The target was a helix-turn-helix domain protein from Eubacteriales, possibly a single domain of a longer chain.

Target sequence: MKIKQDKRRFDFHDIGLAIKRAREASGMTQEQLAYIVDRAPRTIMYNENDGQHPSLNTFYQMVTMFDISVDQYFYPSKNKGTIP

Starting nanobody sequence: QVQLVESGGGLVQTGGSLRLSCAASGRTFSRLGMGWFRQAPGKEREFVSSINTRGLYTFYANSVKGRFTISRDNAKNTVYLQMNSLKAEDTAVYYCAAISGPPPFSLNEGNYDYWGQGTQVTVSS

Structure prediction before any mutation:
Amino acid sequence: MKIKQDKRRFDFHDIGLAIKRAREASGMTQEQLAYIVDRAPRTIMYNENDGQHPSLNTFYQMVTMFDISVDQYFYPSKNKGTIP
Amino acid sequence: QVQLVESGGGLVQTGGSLRLSCAASGRTFSRLGMGWFRQAPGKEREFVSSINTRGLYTFYANSVKGRFTISRDNAKNTVYLQMNSLKAEDTAVYYCAAISGPPPFSLNEGNYDYWGQGTQVTVSS
Repeated sequence: MKIKQDKRRFDFHDIGLAIKRAREASGMTQEQLAYIVDRAPRTIMYNENDGQHPSLNTFYQMVTMFDISVDQYFYPSKNKGTIP
Repeated sequence: QVQLVESGGGLVQTGGSLRLSCAASGRTFSRLGMGWFRQAPGKEREFVSSINTRGLYTFYANSVKGRFTISRDNAKNTVYLQMNSLKAEDTAVYYCAAISGPPPFSLNEGNYDYWGQGTQVTVSS
């Protein structure tokens, strides 16, 4: 019996859109958010629009800033019927 | 419903300091984003500062950045505005405001659901 590699890669597109929607609803520009988290505005654009992964620290800052729950993005199959 | 009551306004000399307080009544204060706005006579009301629900992120208008500090105490249902190095152009009625849902804070006054009656701050030279 062989142990299989886990080949899954996290798809950031949905949570990137959640960040974008929260930023827009709060009245912030990508430039303002980028300044707060100490990143280039283009980096925020790629995180929000293209599903590029932020660093763990930037991710933490953005989801805690906007009160975005991350559980639904990591555990969608275990929370059938309870995931918003 | 949420009721907001500002206090701490008054007359102060240029270069002086004041601390505004805003007491909120309501069991859900920790889920409210809080903001301060001000209106000088004959002018539009303008954004001063906001703080998210958990107090982790604070936001300031450029005109007050470095001089004013917003903070909150969720155990006391109170938000504060510490105003230092006051200038004549800071003279205004200051309003506390709260936003009760997504987003957890806003730079735009139109997103705020609850407003206090205001407290007058007058800075004399």

Both chains are numbered sequentially, without an antibody numbering scheme. The site comprised target residues from Ala22 to Met28, where a helix runs into a loop, the helical Gln32 and Ile36, and a second helix end and loop between Gln61 and Ile68. The nanobody met it with CDR2 and CDR3. All structures and binding effects here were computed and would need confirming by experiment. Each variant was made by mutating the current lead, initially the starting nanobody.

The first variant had valine in place of Thr53 and serine in place of Tyr57, both in CDR2. Its affinity was estimated to be far lower than that of the starting design. Thr53 had hydrogen-bonded to target Asp67, and Tyr57 had rested against target Ile36 and Met65. Valine lacks a hydroxyl and serine a ring, so either loss could have mattered. No reliable bound structure emerged.

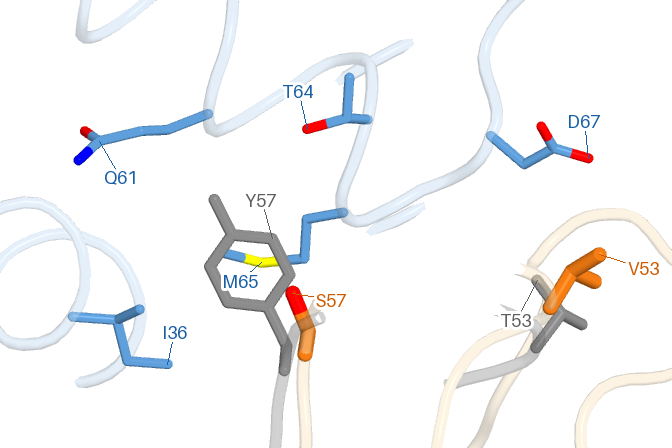
Valine for Thr53 and serine for Tyr57 near target Ile36, Met65 and Asp67, with old side chains gray, new ones orange and target residues blue. Throughout, dashed lines are the polar contacts of just the one model drawn; some don't hold up in repeat predictions, and the text doesn't count them.

Phenylalanine in place of Tyr57, with leucine in place of Phe105 in CDR3, made for a much worse predicted binder. Phe105 had lain against target Ser26, Met28, Met65 and Phe66. Both mutations preserved hydrophobic bulk, yet the complex could not be modelled with confidence, leaving the cause unclear.

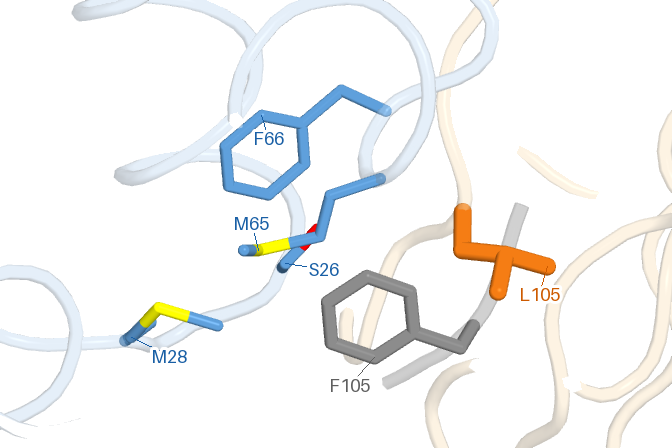
Leucine for Phe105, with target Ser26, Met28, Met65 and Phe66.

Swapping in glutamate for Tyr57 and isoleucine for Asn108 in CDR3 left the nanobody much weaker in prediction, with no dependable placement on the target. Asn108 had only grazed target Gly27. The likelier problem was a charge facing the nonpolar target Ile36 and Met65, though the mutations were not separated.

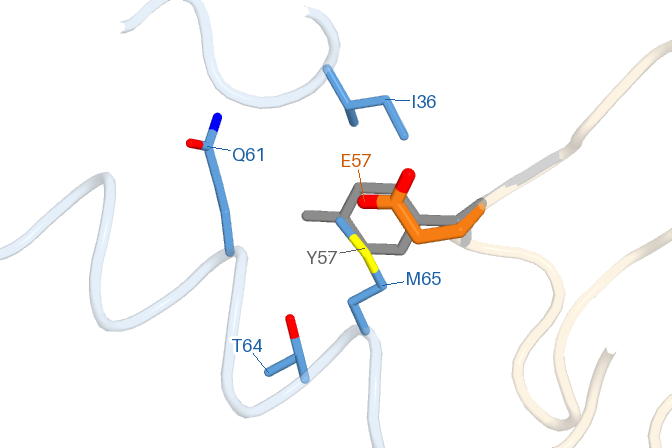
Glutamate for Tyr57, overlaid on the earlier design's pose, with target Ile36 and Met65.

For serine in place of Thr53 and lysine in place of Leu107 in CDR3, the bottom line was improved predicted binding. Serine kept the hydroxyl and its hydrogen bond to target Asp67. Lysine retained the backbone-to-backbone bond with target Ser26 and added packing on target Gly27, perhaps through the hydrocarbon stem of its side chain. This variant became the current lead.

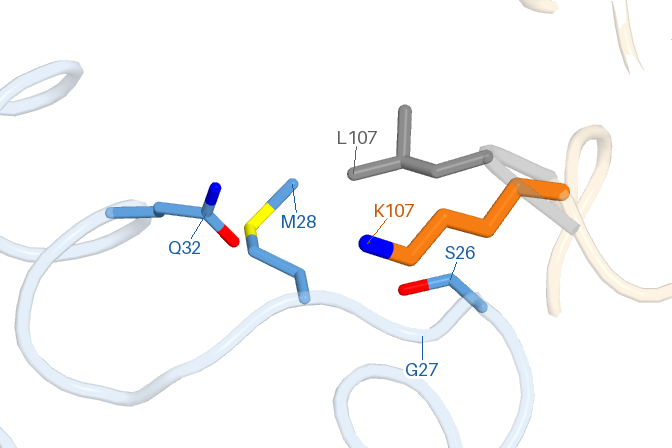
Lysine for Leu107 beside target Ser26, Gly27 and Met28.

With arginine in place of Phe59 in CDR2 and phenylalanine in place of Ser106 in CDR3, estimated affinity fell far below that of the current lead. Phe59 had covered target Met28 and Ile36, while Ser106 had sat against target Ser26 and bonded to the backbone of target Ala25. No credible complex was found. Charge on a hydrophobic surface, or a ring crowding serine's spot, could have been responsible.

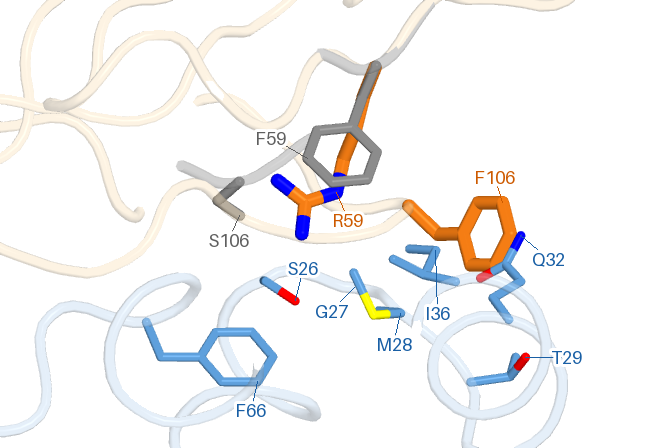
Arginine for Phe59 and phenylalanine for Ser106, overlaid on the earlier pose, with target Ser26, Met28 and Ile36.

Tryptophan in place of Phe59 and lysine in place of Pro104 in CDR3 made for a better predicted binder. The broader ring traded target Ile36 for Ser26 and Gly27 while staying on Met28. Proline had packed against target Met65, Phe66 and Asp67; lysine concentrated on Asp67 and formed a salt bridge with it, as the binder's Arg54 already did. Either change could have helped.

Nearby, the binder's Asn52 gained a bond to the backbone of target Thr64, Pro103 reached target Phe66, and Ser106 moved its backbone partner from target Ala25 to Ser26. Ser53 lost its bond to target Asp67, and Phe105 left target Ser26. Both mutations were carried forward.

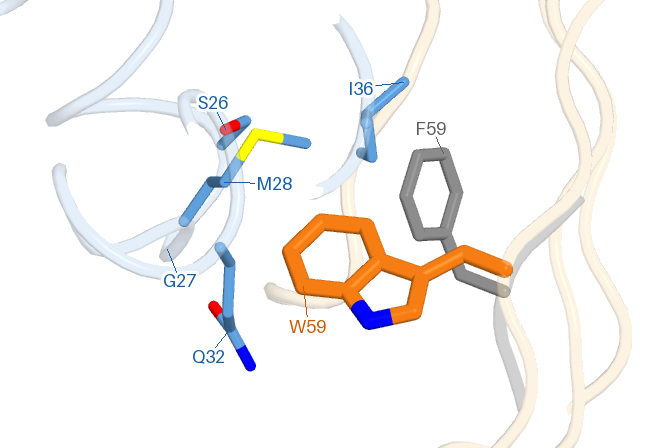
Tryptophan for Phe59, with target Ser26, Gly27, Met28 and Ile36.

Swapping in valine for Pro102 and isoleucine for Phe105, both in CDR3, gave a stronger binder in the modelling. Valine added only glancing contact with target Ala22 and Ile68 to proline's light touch on target Phe66 and Asp67. Isoleucine kept target Phe66 but gave up Met28 and Met65, while the binder's Lys104 now packed on target Phe66 too. The contacts did not clearly explain the gain, though replacing a proline may have let the loop settle differently. This became the current lead.

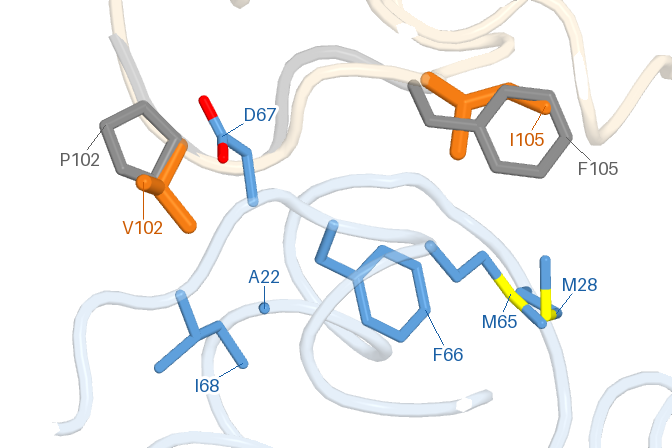
Valine for Pro102 and isoleucine for Phe105, with target Ala22, Met28, Met65, Phe66 and Ile68.

Serine in place of Tyr57, now with histidine in place of Ile105, came down to much poorer predicted binding. The model could not settle on a complex. Serine probably left target Ile36 and Met65 uncovered, and histidine offered a more polar partner to target Phe66.

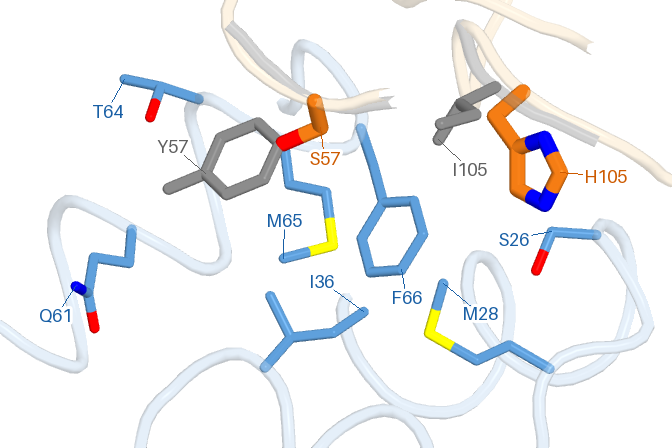
Serine for Tyr57 and histidine for Ile105, overlaid on the earlier pose, with target Ile36, Met65 and Phe66.

The variant with arginine in place of Ser106 and asparagine in place of Lys107 had an estimated affinity far below the current lead's. Both original residues had bonded to the backbone of target Ser26, and Lys107 had lain on target Gly27. Arginine may have been too large for this close approach, but there was no trustworthy structure to check.

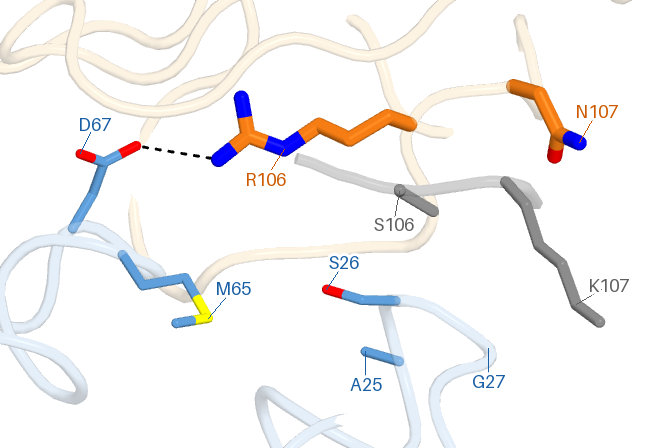
Arginine for Ser106 and asparagine for Lys107, with target Ala25, Ser26 and Gly27.

Phenylalanine in place of Trp59 and tyrosine in place of Lys104 made for a much worse predicted binder. The smaller ring at 59 touched target Met28 and Gln32 but left Ser26 and Gly27. Tyrosine still packed on target Phe66 and Asp67, but lost the salt bridge and the backbone bond that Lys104 made to Phe66 in the current lead. The binder's Ser53 regained its bond to target Asp67, apparently too little to compensate.

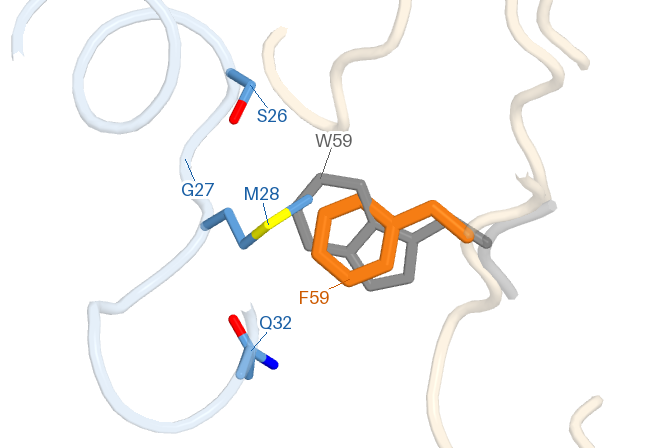
Phenylalanine for Trp59, with target Ser26, Gly27, Met28 and Gln32.

Swapping in isoleucine for Asn52 in CDR2 and leucine for Lys107 left a far weaker predicted binder whose position on the target was uncertain. Asn52 had hydrogen-bonded to the backbone of target Thr64 and Met65, which an isoleucine side chain cannot do. Since leucine at 107 had been compatible with the starting complex, suspicion fell mainly on position 52.

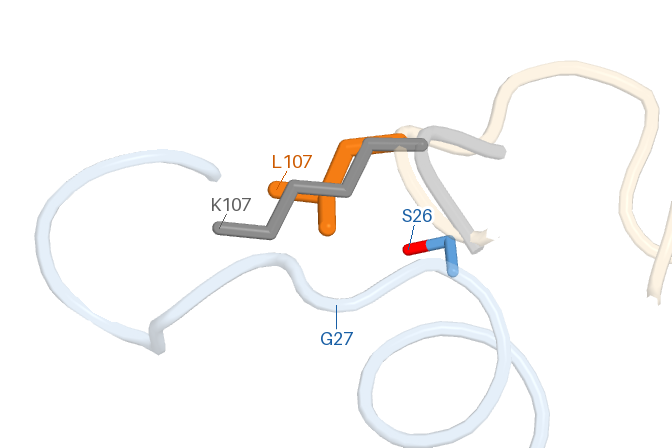
Leucine for Lys107 beside target Ser26 and Gly27.

For serine in place of Asn108 and tyrosine in place of Asn111 in CDR3, the upshot was poorer predicted binding. In the current lead, Asn108 bonded to the backbone of target Ala25, which the shorter serine merely brushed. Tyrosine packed on that alanine, where Asn111 had made slight contact. The binder's Ser106 gained a bond to the same backbone and Val102 packed on target Ile68, but Asn52 lost target Thr64. The lost hydrogen bonds may have outweighed these gains.

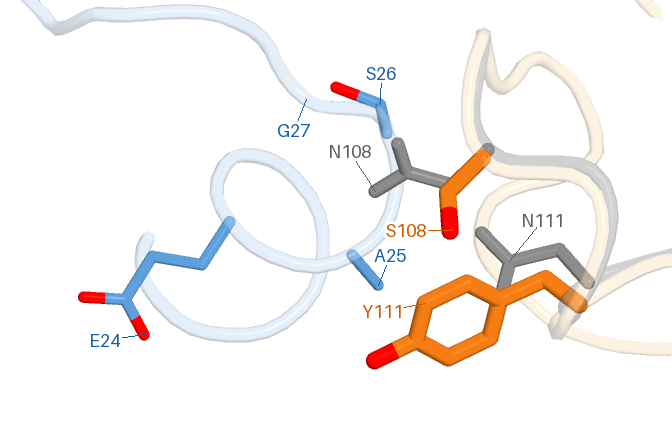
Serine for Asn108 and tyrosine for Asn111, with target Glu24, Ala25 and Ser26.

With tyrosine in place of Arg54 in CDR2 and threonine in place of Ser106, affinity was estimated to be lower than the current lead's. Threonine reproduced serine's contacts with target Ser26. Tyrosine reduced the salt bridge with target Asp67 to a hydrogen bond, making the lost charge the more plausible cause.

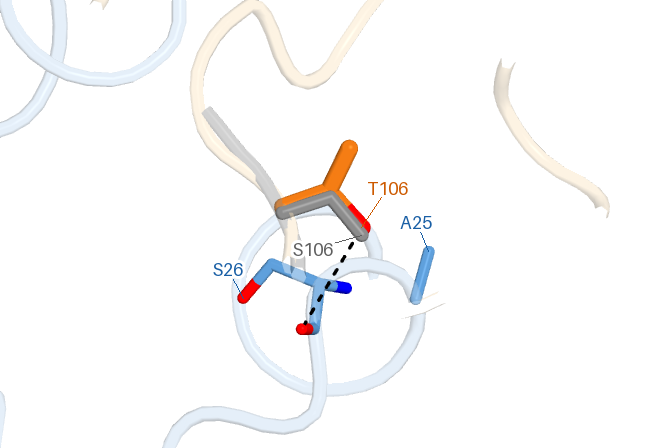
Threonine for Ser106, with target Ala25 and Ser26.

Valine in place of Ser53 and lysine in place of Tyr57 made for a far worse binder by computation, without a convincing bound arrangement. Ser53 had by then been only lightly touching target Asp67. The larger disturbance was probably the exchange of a ring for a flexible, charged chain against target Ile36 and Met65.

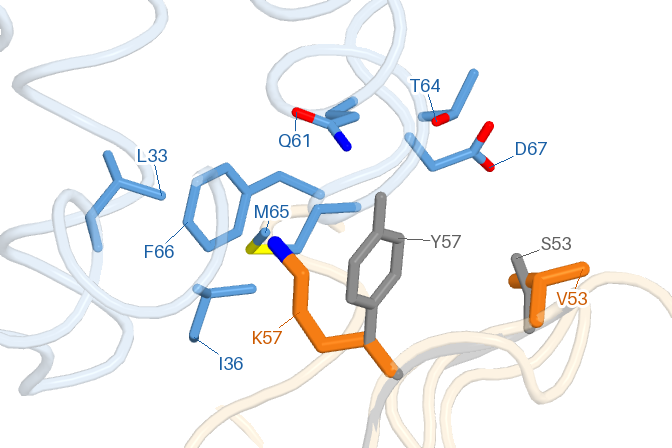
Valine for Ser53 and lysine for Tyr57, overlaid on the earlier pose, with target Ile36, Met65 and Asp67.

Swapping in lysine for Arg54 and histidine for Lys107 weakened predicted binding. Lysine kept the salt bridge to target Asp67, histidine kept the contacts with target Ser26 and Gly27, and the binder's Val102 gained packing on target Ile68. These contacts left the decline unexplained, although arginine's broad guanidinium group can engage a carboxylate more fully than lysine's amine.

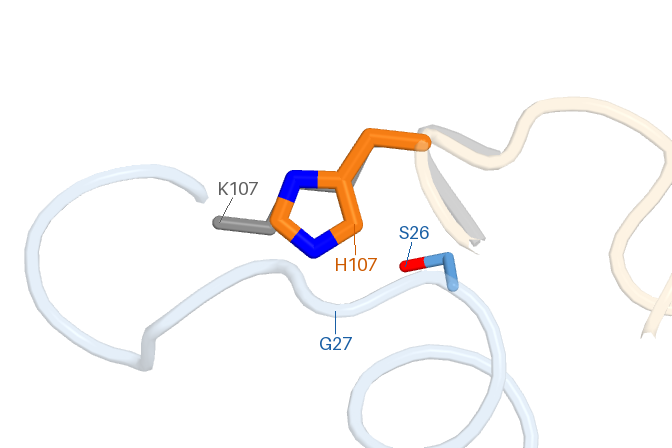
Histidine for Lys107 beside target Ser26 and Gly27.

The verdict on lysine in place of Arg54, paired with asparagine in place of Pro103 in CDR3, was much poorer predicted binding. Pro103 had nestled among target Ala22, Ala25, Ser26 and Phe66. No reliable complex was obtained, and a polar, more flexible residue may have undone that fit, on top of any cost at the salt bridge to target Asp67.

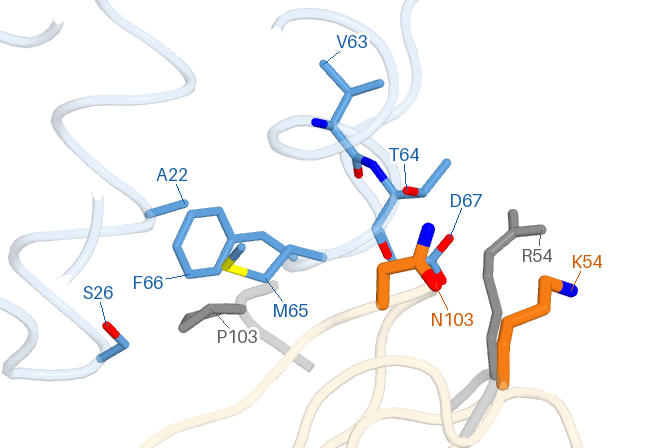
Lysine for Arg54 and asparagine for Pro103, overlaid on the earlier pose, with target Ala22, Ser26, Phe66 and Asp67.

The variant with serine in place of Val102 and glutamate in place of Lys104 had a far lower estimated affinity than the current lead. Glutamate kept the backbone bond to target Phe66 but put a negative charge beside target Asp67, probably turning attraction into repulsion. The binder's Asn52 also lost its bond to target Met65. A new bond from Ser102 to the backbone of target Phe66, and Tyr57 packing on target Gln61, did not make up the difference.

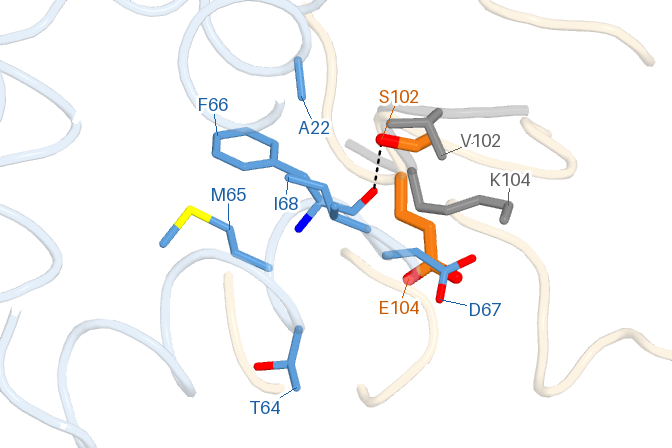
Serine for Val102 and glutamate for Lys104, with target Met65, Phe66 and Asp67.

Lysine in place of both Arg54 and Trp59 made for a much worse predicted binder, which could not be placed with confidence. Position 54 kept a positive charge for target Asp67, but position 59 lost the flat surface spanning target Ser26, Gly27 and Met28, plausibly the greater loss.

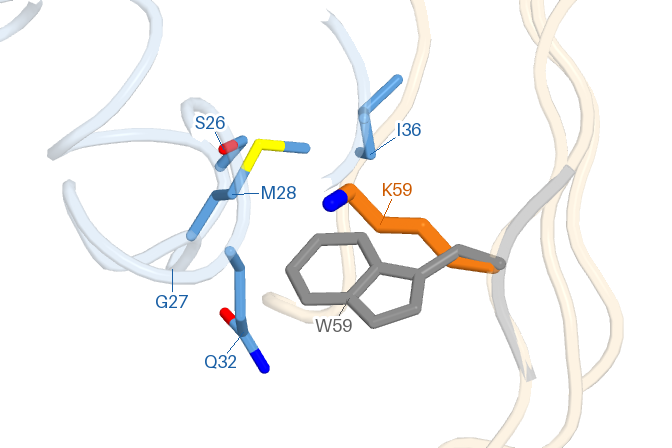
Lysine for Trp59, overlaid on the earlier pose, with target Ser26, Gly27 and Met28.

Swapping in lysine for Arg54 and aspartate for Asn108 left the nanobody much weaker in prediction. Here Lys54 held no consistent contact with the target. Aspartate only skimmed target Ala25 and Ser26 and lost the bond to the Ala25 backbone, possibly because it lacks asparagine's hydrogen-donating amide.

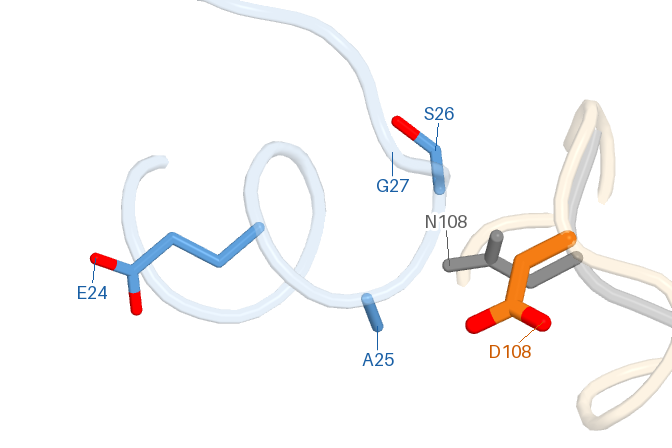
Aspartate for Asn108, with target Glu24, Ala25 and Ser26.

The best design overall therefore carried Ser53, Trp59, Val102, Lys104, Ile105 and Lys107. It was predicted to bind far better than the starting nanobody, with a confidently modelled interface.

Final nanobody sequence: QVQLVESGGGLVQTGGSLRLSCAASGRTFSRLGMGWFRQAPGKEREFVSSINSRGLYTWYANSVKGRFTISRDNAKNTVYLQMNSLKAEDTAVYYCAAISGVPKISKNEGNYDYWGQGTQVTVSS

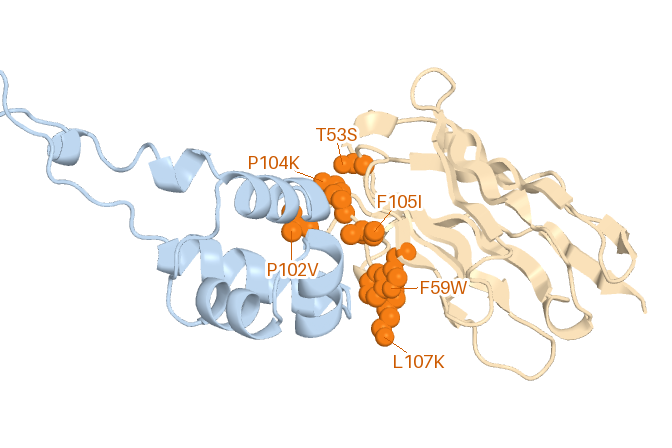
The final complex, with the target pale blue, the binder pale orange and side chains that differ from the start as orange spheres.

Because mutations came in pairs, preferences at single positions remained inferences. The predictions favored positive charge around target Asp67, supplied by the binder's Arg54 and Lys104. They favored aromatic cover in CDR2, with Tyr57 on target Ile36 and Met65 and Trp59 across target Ser26 to Met28. In CDR3 they favored nonpolar Pro103 and Ile105 against target Phe66. They also favored hydrogen bonds to the target's backbone: the binder's Asn52 to Thr64 and Met65, a small Ser106 and the main chain of Lys107 to Ser26, and Asn108 to Ala25.

On the binder, the predictions argued against an acidic or neutral replacement for Lys104, charged residues at 57 or 59, polar ones at 103 or 105, bulk at 106, and giving up the asparagines at 52 and 108. Even conservative changes called for caution, since every variant that replaced Tyr57 or Arg54 was predicted to bind less well.